# Antibody recognition of an Smr domain

An aspartate on one strand of the target engaged the starting antibody through both its backbone and its side chain. It belongs to an Smr domain-containing protein from unclassified Flavobacteriales, and lay beside a histidine-bearing loop and a helix with both hydrophobic and acidic residues.

Target sequence: MTKRFIKKYQPTLELDLHGIQHREVFVLVEDFVLKNQNQLPLKIITGNSEKMKSIVINVLNQHQFNYLNGDYYNRGYIDVLN

Starting antibody Fv: VH: EVQLVQSGAEVKKPGASVKVSCKASGYSFTYYKLHWVRQAPGQGLEWIGGILPLRSVTIYRRKFQGRVTMTADTSTSTVYMELSSLRSEDTAVYYCARNYAGRLPYWGQGTLVTVSS VL: DVQVTQSPSSLSASVGDRVTITCRSSQSLQDSLGIDNLSWYLHKPGKAPQLLIYEASDRASGVPDRFSGSGSGTDFTLTISSLQPEDFATYYCMQSESDLWTFGQGTKVEIK

Backbone model:
Amino acid sequence: MTKRFIKKYQPTLELDLHGIQHREVFVLVEDFVLKNQNQLPLKIITGNSEKMKSIVINVLNQHQFNYLNGDYYNRGYIDVLN
Amino acid sequence: EVQLVQSGAEVKKPGASVKVSCKASGYSFTYYKLHWVRQAPGQGLEWIGGILPLRSVTIYRRKFQGRVTMTADTSTSTVYMELSSLRSEDTAVYYCARNYAGRLPYWGQGTLVTVSS
Amino acid sequence: DVQVTQSPSSLSASVGDRVTITCRSSQSLQDSLGIDNLSWYLHKPGKAPQLLIYEASDRASGVPDRFSGSGSGTDFTLTISSLQPEDFATYYCMQSESDLWTFGQGTKVEIK
């Protein structure tokens, strides 16, 4: 039973930014990722615009988090990685 | 499972205030918006506003701005909606509902608020 | 504010009928990712509203396949392919593209 196996079965923490005004987003994302950096991966639901995604990515880059934009079937989120 | 349990029915006089609670369980309370929606007798659903408990970020429909206040208590996983300066047209069933990516898949049972002289 | 308007306001139908309800928005509900931020709800007296369709066409968990959503931009449709006794209710569309959310006025589906 490795640490990796246990992590695979735990629910991923998600922050849902749908309908949040862009001016609020930087602080919310920063608070979320720094507070939970020991529980990676994290998910941020951006769902509404490329502008929203760019704000999130800026926070992640500032704090040197790796990330992936959604996938082929669902592009409305960003995964925050090690 | 996600559950939203609301406080009981209220009877108020015009000019008073009411505070309805919504206790949440089964999810990460801090990171999803809770919304309030009402239905007055014979009327449709009306969105009031929402709160993200993370840093208590609120947004209200313009007609309620100045009369509504939403707060969140993360220690009890409870959101409150207070509506002041009540009028008879505020008589309605008030629902809390949890946002997920722009839709409302989870709803509380509703709270009847009656405003009468 | 984004306005959404339903048609018809009410209709009478029999079990087994195909029912079509429309929702029109004053502005496009499509976001920059191509997602239409339009959802459909069912509401019965004494019960909480129930999500049926999200993102214009995706059925919510546990919703029967007789419910389907279509449309994009400003024009959307909810279709019930074969009305069942439990489907007599009021139906609402809701837009969530803007930060201020709006419900349509509702469409009451009554037994004939």

All structures and binding outcomes here are computer predictions, not measurements. Residues are numbered sequentially along each chain, rather than by an antibody scheme.

The aspartate, target Asp16, formed hydrogen bonds with heavy Tyr31, Asn99 and Ala101. CDR-H2 covered target Leu15, Ile20 and Leu28, while the light chain reached the loops around target His18 and Asn48.

## 1. Heavy A101M/light S32Q

With heavy A101M/light S32Q, predicted binding was essentially unchanged. In CDR-H3, methionine kept alanine's backbone hydrogen bond to target Asp16 and added packing against target Ile45. In CDR-L1, glutamine retained serine's bond to the backbone of target Glu50, gained a backbone bond to target Asn48 and rested against target Ser49.

The cost of ordering long, flexible side chains may have offset these gains. The starting design remained the running best.

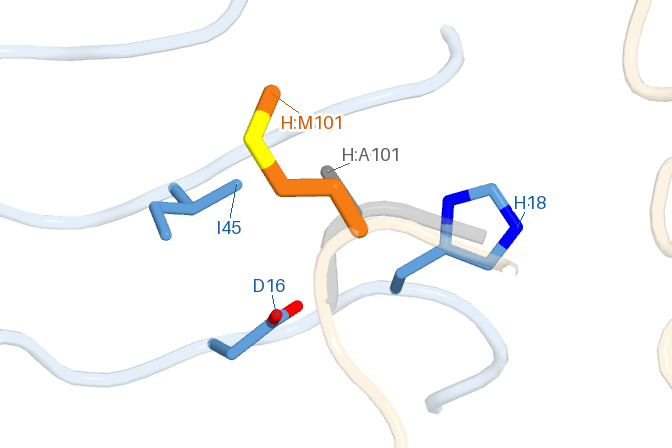
Heavy A101M is shown with the old side chain in gray, the new one in orange, and target Asp16, His18 and Ile45 in blue. In every panel, a dashed line is a polar contact in that particular model; the text counts only contacts that most of the models share.

## 2. Light S32D/D99Y

The light S32D/D99Y variant was predicted to bind more tightly. Light Asp32 preserved the bond to the backbone of target Glu50 and added contact with target Ser49. In CDR-L3, tyrosine exchanged aspartate's hydrogen bond to target Gln21 for packing against target Gly19 and Gln21.

A flat ring can suit the exposed backbone around a glycine, although neither replacement can be credited separately. Both were carried forward.

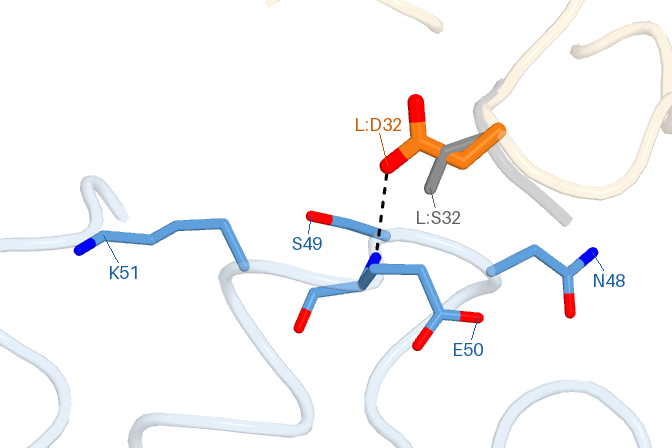
Light S32D is shown near target Asn48, Ser49, Glu50 and Lys51.

## 3. Heavy L52F/light W101R

The modelled interface deteriorated sharply with heavy L52F/light W101R. Heavy Leu52 in CDR-H2 had nestled against target Ile20 and Leu28, while light Trp101 in CDR-L3 had only grazed target His18. The variant could not be placed reliably, so its contacts are unknown.

Phenylalanine may have crowded the hydrophobic patch, or arginine may have disturbed packing within the antibody. Neither was kept.

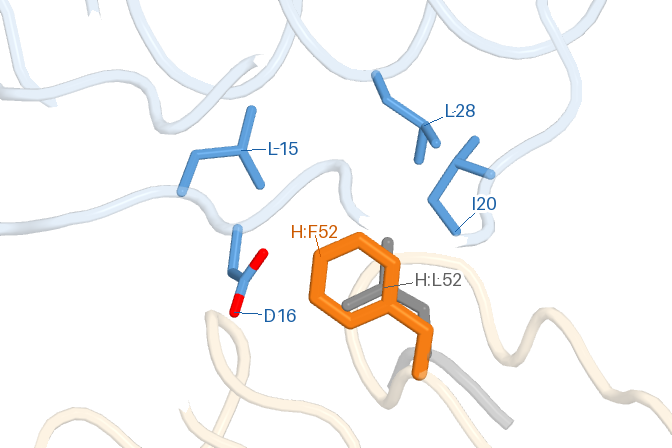
Heavy L52F appears among target Leu15, Asp16, Ile20 and Leu28.

## 4. Heavy R55I/light Y99L

Heavy R55I/light Y99L was predicted to bind far more weakly than the running best. Heavy Arg55 in CDR-H2 had lain along target Val27 and Leu28 and formed a salt bridge with target Asp31. Light Tyr99 had covered target Gly19 and Gln21.

No dependable arrangement emerged for the variant. Isoleucine cannot form a salt bridge and leucine lacks tyrosine's flat face, so either could have contributed. The pair was dropped.

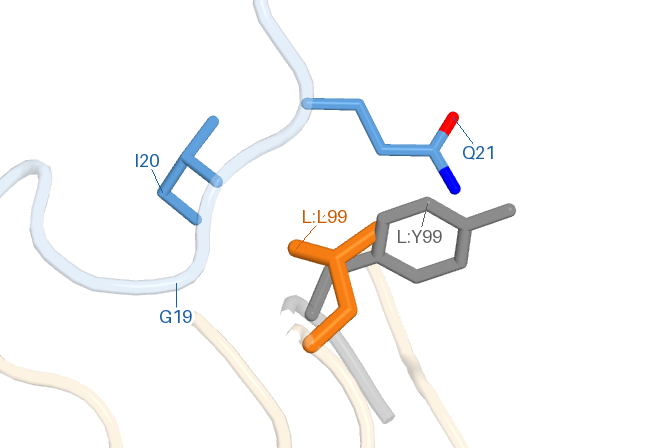
Light Y99L is drawn beside target Gly19, Ile20 and Gln21.

## 5. Heavy L52W

On its own, heavy L52W greatly weakened predicted binding and was set aside. Leucine had fitted against target Ile20 and Leu28, whereas tryptophan left the binding geometry uncertain.

Together with the phenylalanine variant, this suggests that the patch suits a branched aliphatic side chain and has little room for a rigid ring, however hydrophobic.

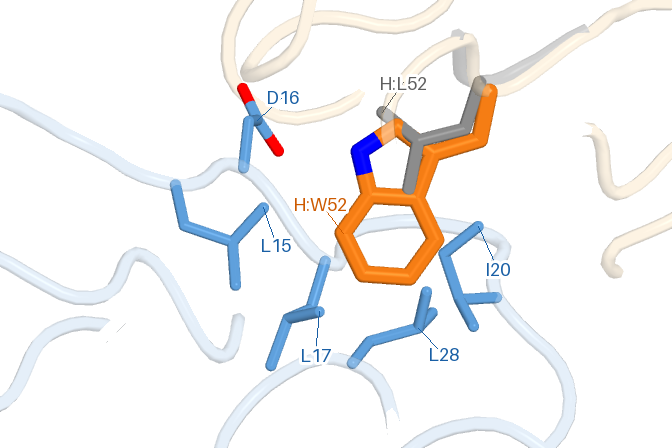
Heavy L52W is laid onto the earlier design's pose, with target Leu15, Asp16, Leu17, Ile20 and Leu28.

## 6. Light D58T

Light D58T improved the modelled interface and joined the running best. Neither aspartate nor threonine at this CDR-L2 position made persistent contact with the target, so the contacts do not explain the gain. An indirect effect on charge or loop conformation is possible.

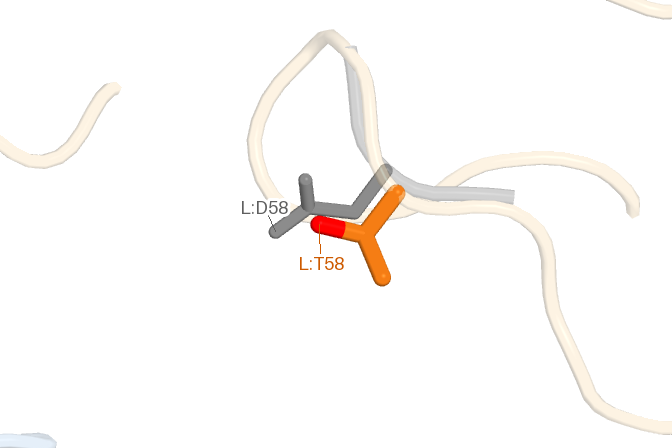
Light D58T is shown with no target residue close enough to be drawn.

## 7. Heavy R55N

Much weaker binding was predicted for heavy R55N, which was not retained. Arginine had combined packing against target Val27 and Leu28 with a salt bridge to target Asp31. With asparagine, the complex could not be modelled with confidence.

Asparagine is polar, but short and neutral. This helix face probably favors both arginine's reach and its positive charge, a combination that the earlier isoleucine also lacked.

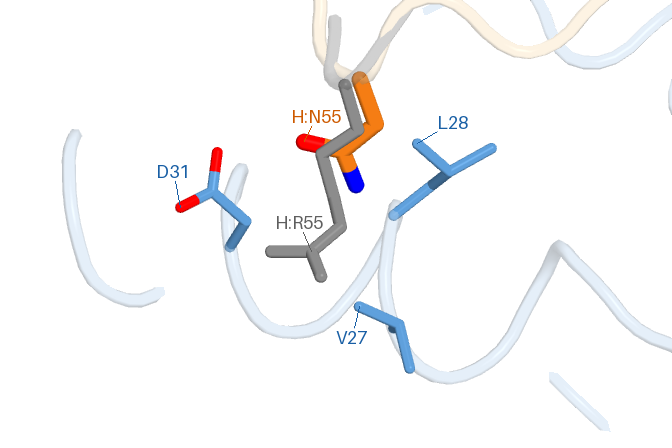
Heavy R55N appears alongside target Val27, Leu28 and Asp31.

## 8. Heavy K33T

With heavy K33T, the antibody was predicted to bind more tightly. In the running best, this CDR-H1 lysine had bonded to the backbone of target Gly19 and leaned on target Ile20. Threonine merely brushed the latter.

Partly burying a charge strips away favorable interactions with water, and lysine's hydrogen bond may not have repaid that cost. Threonine was carried forward.

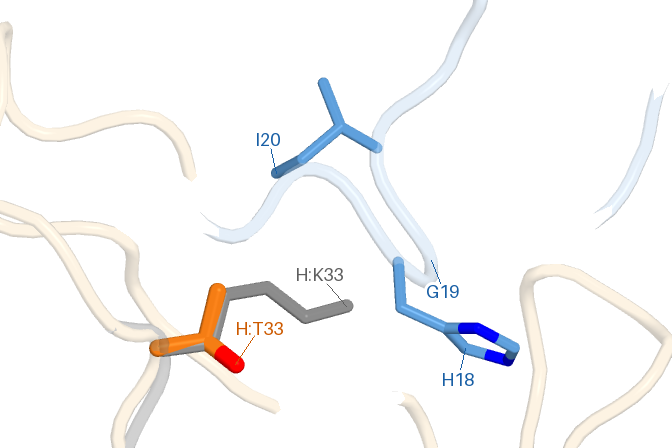
Heavy K33T is shown next to target His18, Gly19 and Ile20.

## 9. Heavy V57R

Heavy V57R caused a large deterioration of the modelled interface. The CDR-H2 valine had sat against target Glu24 and Leu28. Arginine kept the leucine contact and formed a salt bridge with the glutamate. Elsewhere, light Ser96 lost its backbone hydrogen bond to target His18, and light Tyr99 lost a contact it had been making with target Ile20.

An exposed salt bridge may have been poor compensation for valine's compact fit. Valine stayed.

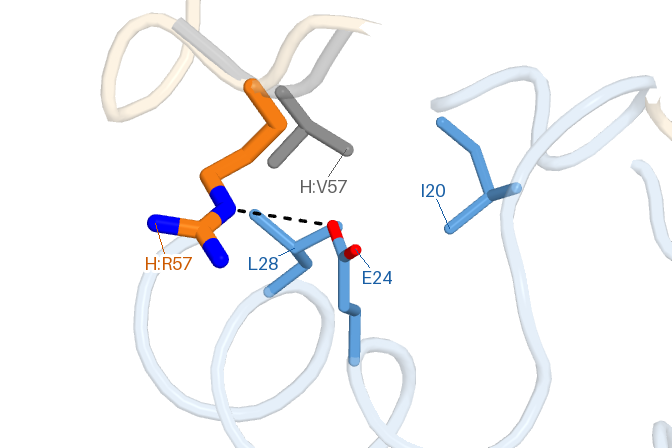
Heavy V57R is drawn with target Ile20, Glu24 and Leu28.

## 10. Heavy G102Q

The heavy G102Q variant was predicted to bind much more weakly and was discarded. This CDR-H3 glycine had made only glancing contact with target His18, and glutamine yielded no trustworthy placement.

Glycine takes little space and permits backbone angles that other residues resist. Either property could have mattered here.

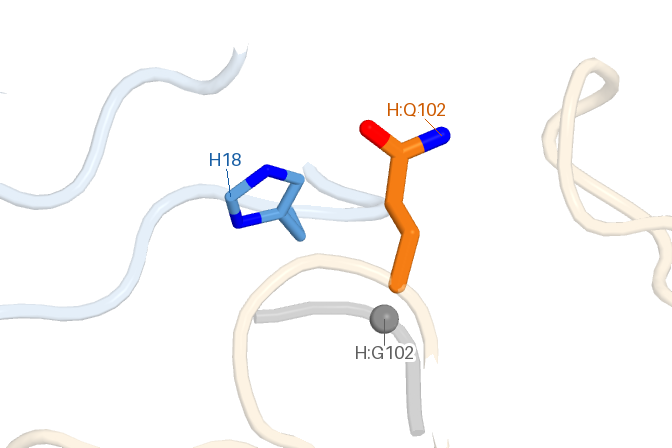
Heavy G102Q is shown near target His18.

## 11. Heavy L34I

Heavy L34I left the modelled interface about as it was. Neither isomer at this CDR-H1 position steadily touched the target, and the exchange presumably preserved local hydrophobic packing. The running best kept leucine.

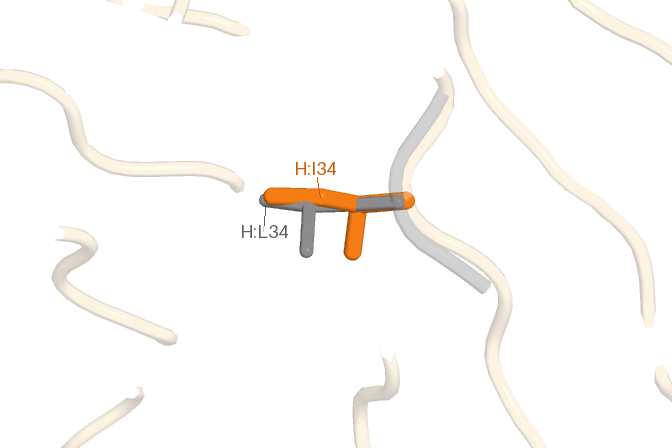
Heavy L34I appears without target residues, none being near enough to draw.

## 12. Heavy S28H

Predicted binding held about level with heavy S28H. In CDR-H1, serine had scarcely reached target Leu13, whereas histidine packed against it. A contact at the edge of the site may bury too little surface to matter, and the replacement was not adopted.

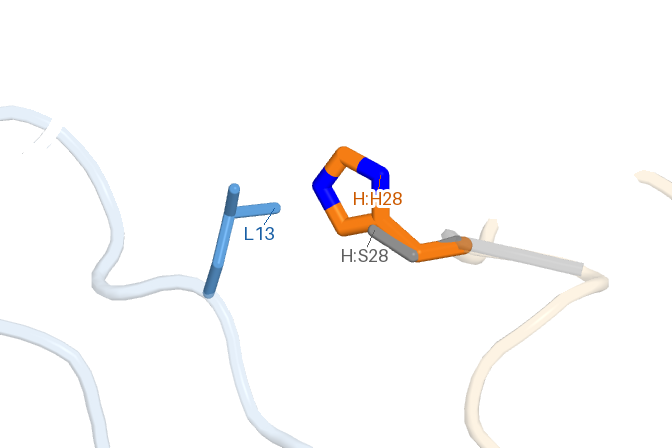
Heavy S28H is drawn beside target Leu13.

## 13. Light N37M

The modelled interface improved with light N37M, which entered the running best. Both asparagine and methionine at this CDR-L1 position only skimmed target His18. The light Ser96 bond to target His18 and the light Tyr99 contact with target Ile20 disappeared.

These contacts do not account for the gain, though methionine may have packed better within the antibody. The same losses had accompanied heavy V57R, so they alone are unlikely to explain that variant's decline.

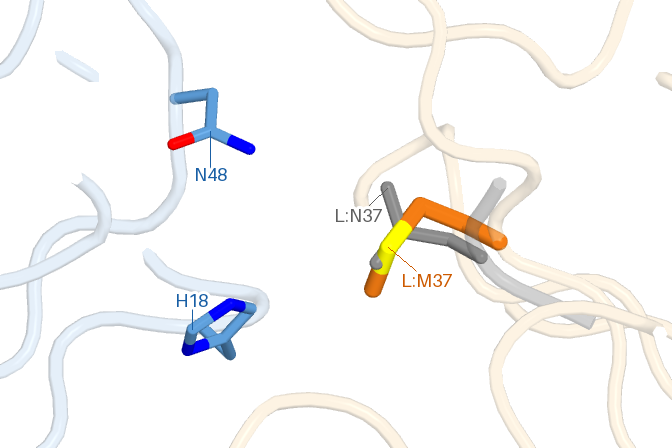
Light N37M appears with target His18 and Asn48.

## 14. Heavy N99Y

Heavy N99Y was predicted to bind far more weakly. In CDR-H3, asparagine had hydrogen-bonded to target Asp16. Tyrosine instead bonded to target His18 and packed against it.

A small polar partner for the central aspartate apparently mattered more than added contact with the histidine, although the ring's bulk may also have strained the loop. Asparagine was retained.

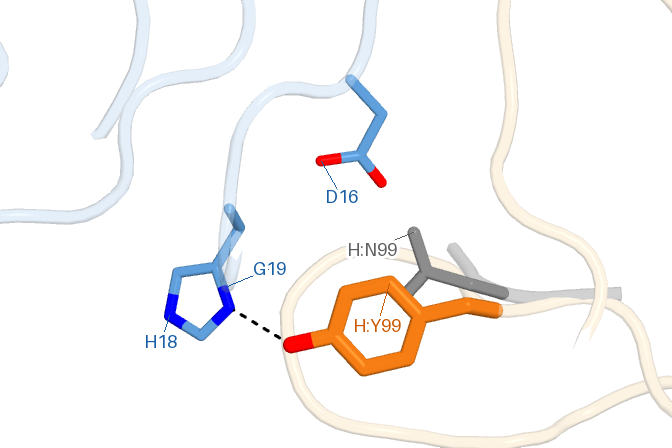
Heavy N99Y is shown among target Asp16, His18 and Gly19.

## 15. Heavy A101L/light D32H

With heavy A101L/light D32H, the modelled interface deteriorated greatly. Leucine kept alanine's backbone bond to target Asp16 and reached target His18 and Ile45, while heavy Tyr100 lost its own contact with that isoleucine. Histidine traded aspartate's bond to the backbone of target Glu50 for one to the backbone of target Asn48, and lay against target Asn48, Ser49 and Glu50.

Branched leucine may have displaced its neighbor where flexible methionine had been tolerated, or histidine may have fitted the target loop poorly. Their effects cannot be separated, and neither was kept.

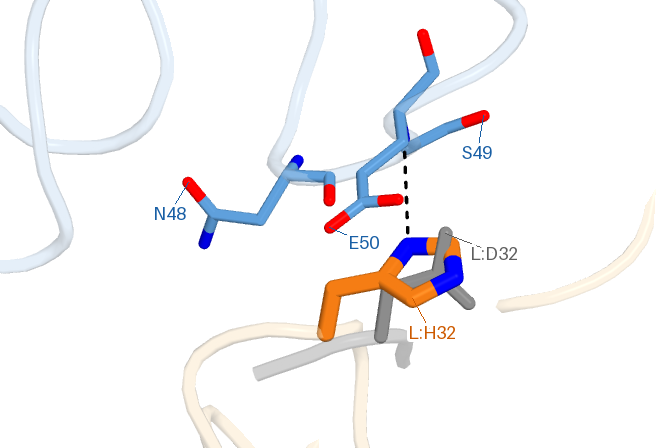
Light D32H is drawn alongside target Asn48, Ser49 and Glu50.

## The resulting design

The best design overall was variant 13, combining heavy K33T with light S32D/N37M/D58T/D99Y. It was predicted to bind far more tightly than the start, with a confidently modelled interface.

Final sequences: VH: EVQLVQSGAEVKKPGASVKVSCKASGYSFTYYTLHWVRQAPGQGLEWIGGILPLRSVTIYRRKFQGRVTMTADTSTSTVYMELSSLRSEDTAVYYCARNYAGRLPYWGQGTLVTVSS VL: DVQVTQSPSSLSASVGDRVTITCRSSQSLQDDLGIDMLSWYLHKPGKAPQLLIYEASTRASGVPDRFSGSGSGTDFTLTISSLQPEDFATYYCMQSESYLWTFGQGTKVEIK

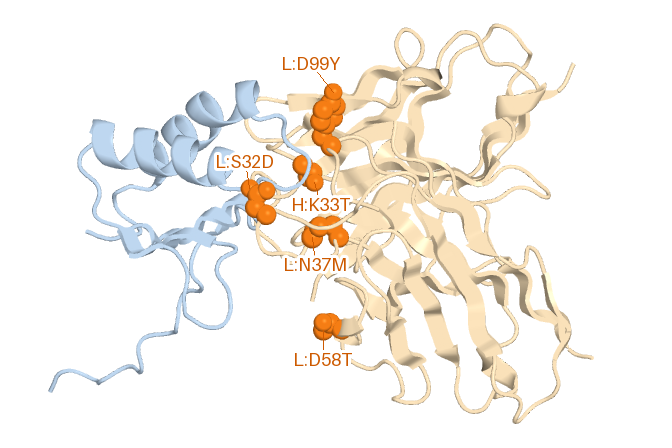
The whole final complex is shown with the target in pale blue, the binder in pale orange and the side chains that differ from the start as orange spheres.

## What this target wants from a binder

The predictions favor hydrogen bonds around target Asp16, supplied by heavy Asn99 and the backbones of heavy Tyr31 and Ala101. Aromatic side chains surround this center: heavy Tyr31 against target Leu15 and Phe32, heavy Tyr32 bonded to target Glu14, and heavy Tyr100 against target Ile45.

Around target Leu28, they favor aliphatic residues at heavy positions 52, 54 and 57, with heavy Arg55 reaching target Asp31. Near the loop from target His18 to Ile20, the preference is for small residues, namely heavy Thr33 and Gly102.

On the light chain, Asp32 and Tyr99 are favored as a pair, the former meeting the backbone of target Glu50 and the latter covering target Gly19 and Gln21. Light Met37 and Thr58 are favored despite little or no direct contact.

The predictions argue against aromatic rings at heavy 52 and 99, long side chains at heavy 57 and 102, and loss of the arginine at heavy 55. Added contacts alone were a poor guide to tighter predicted binding.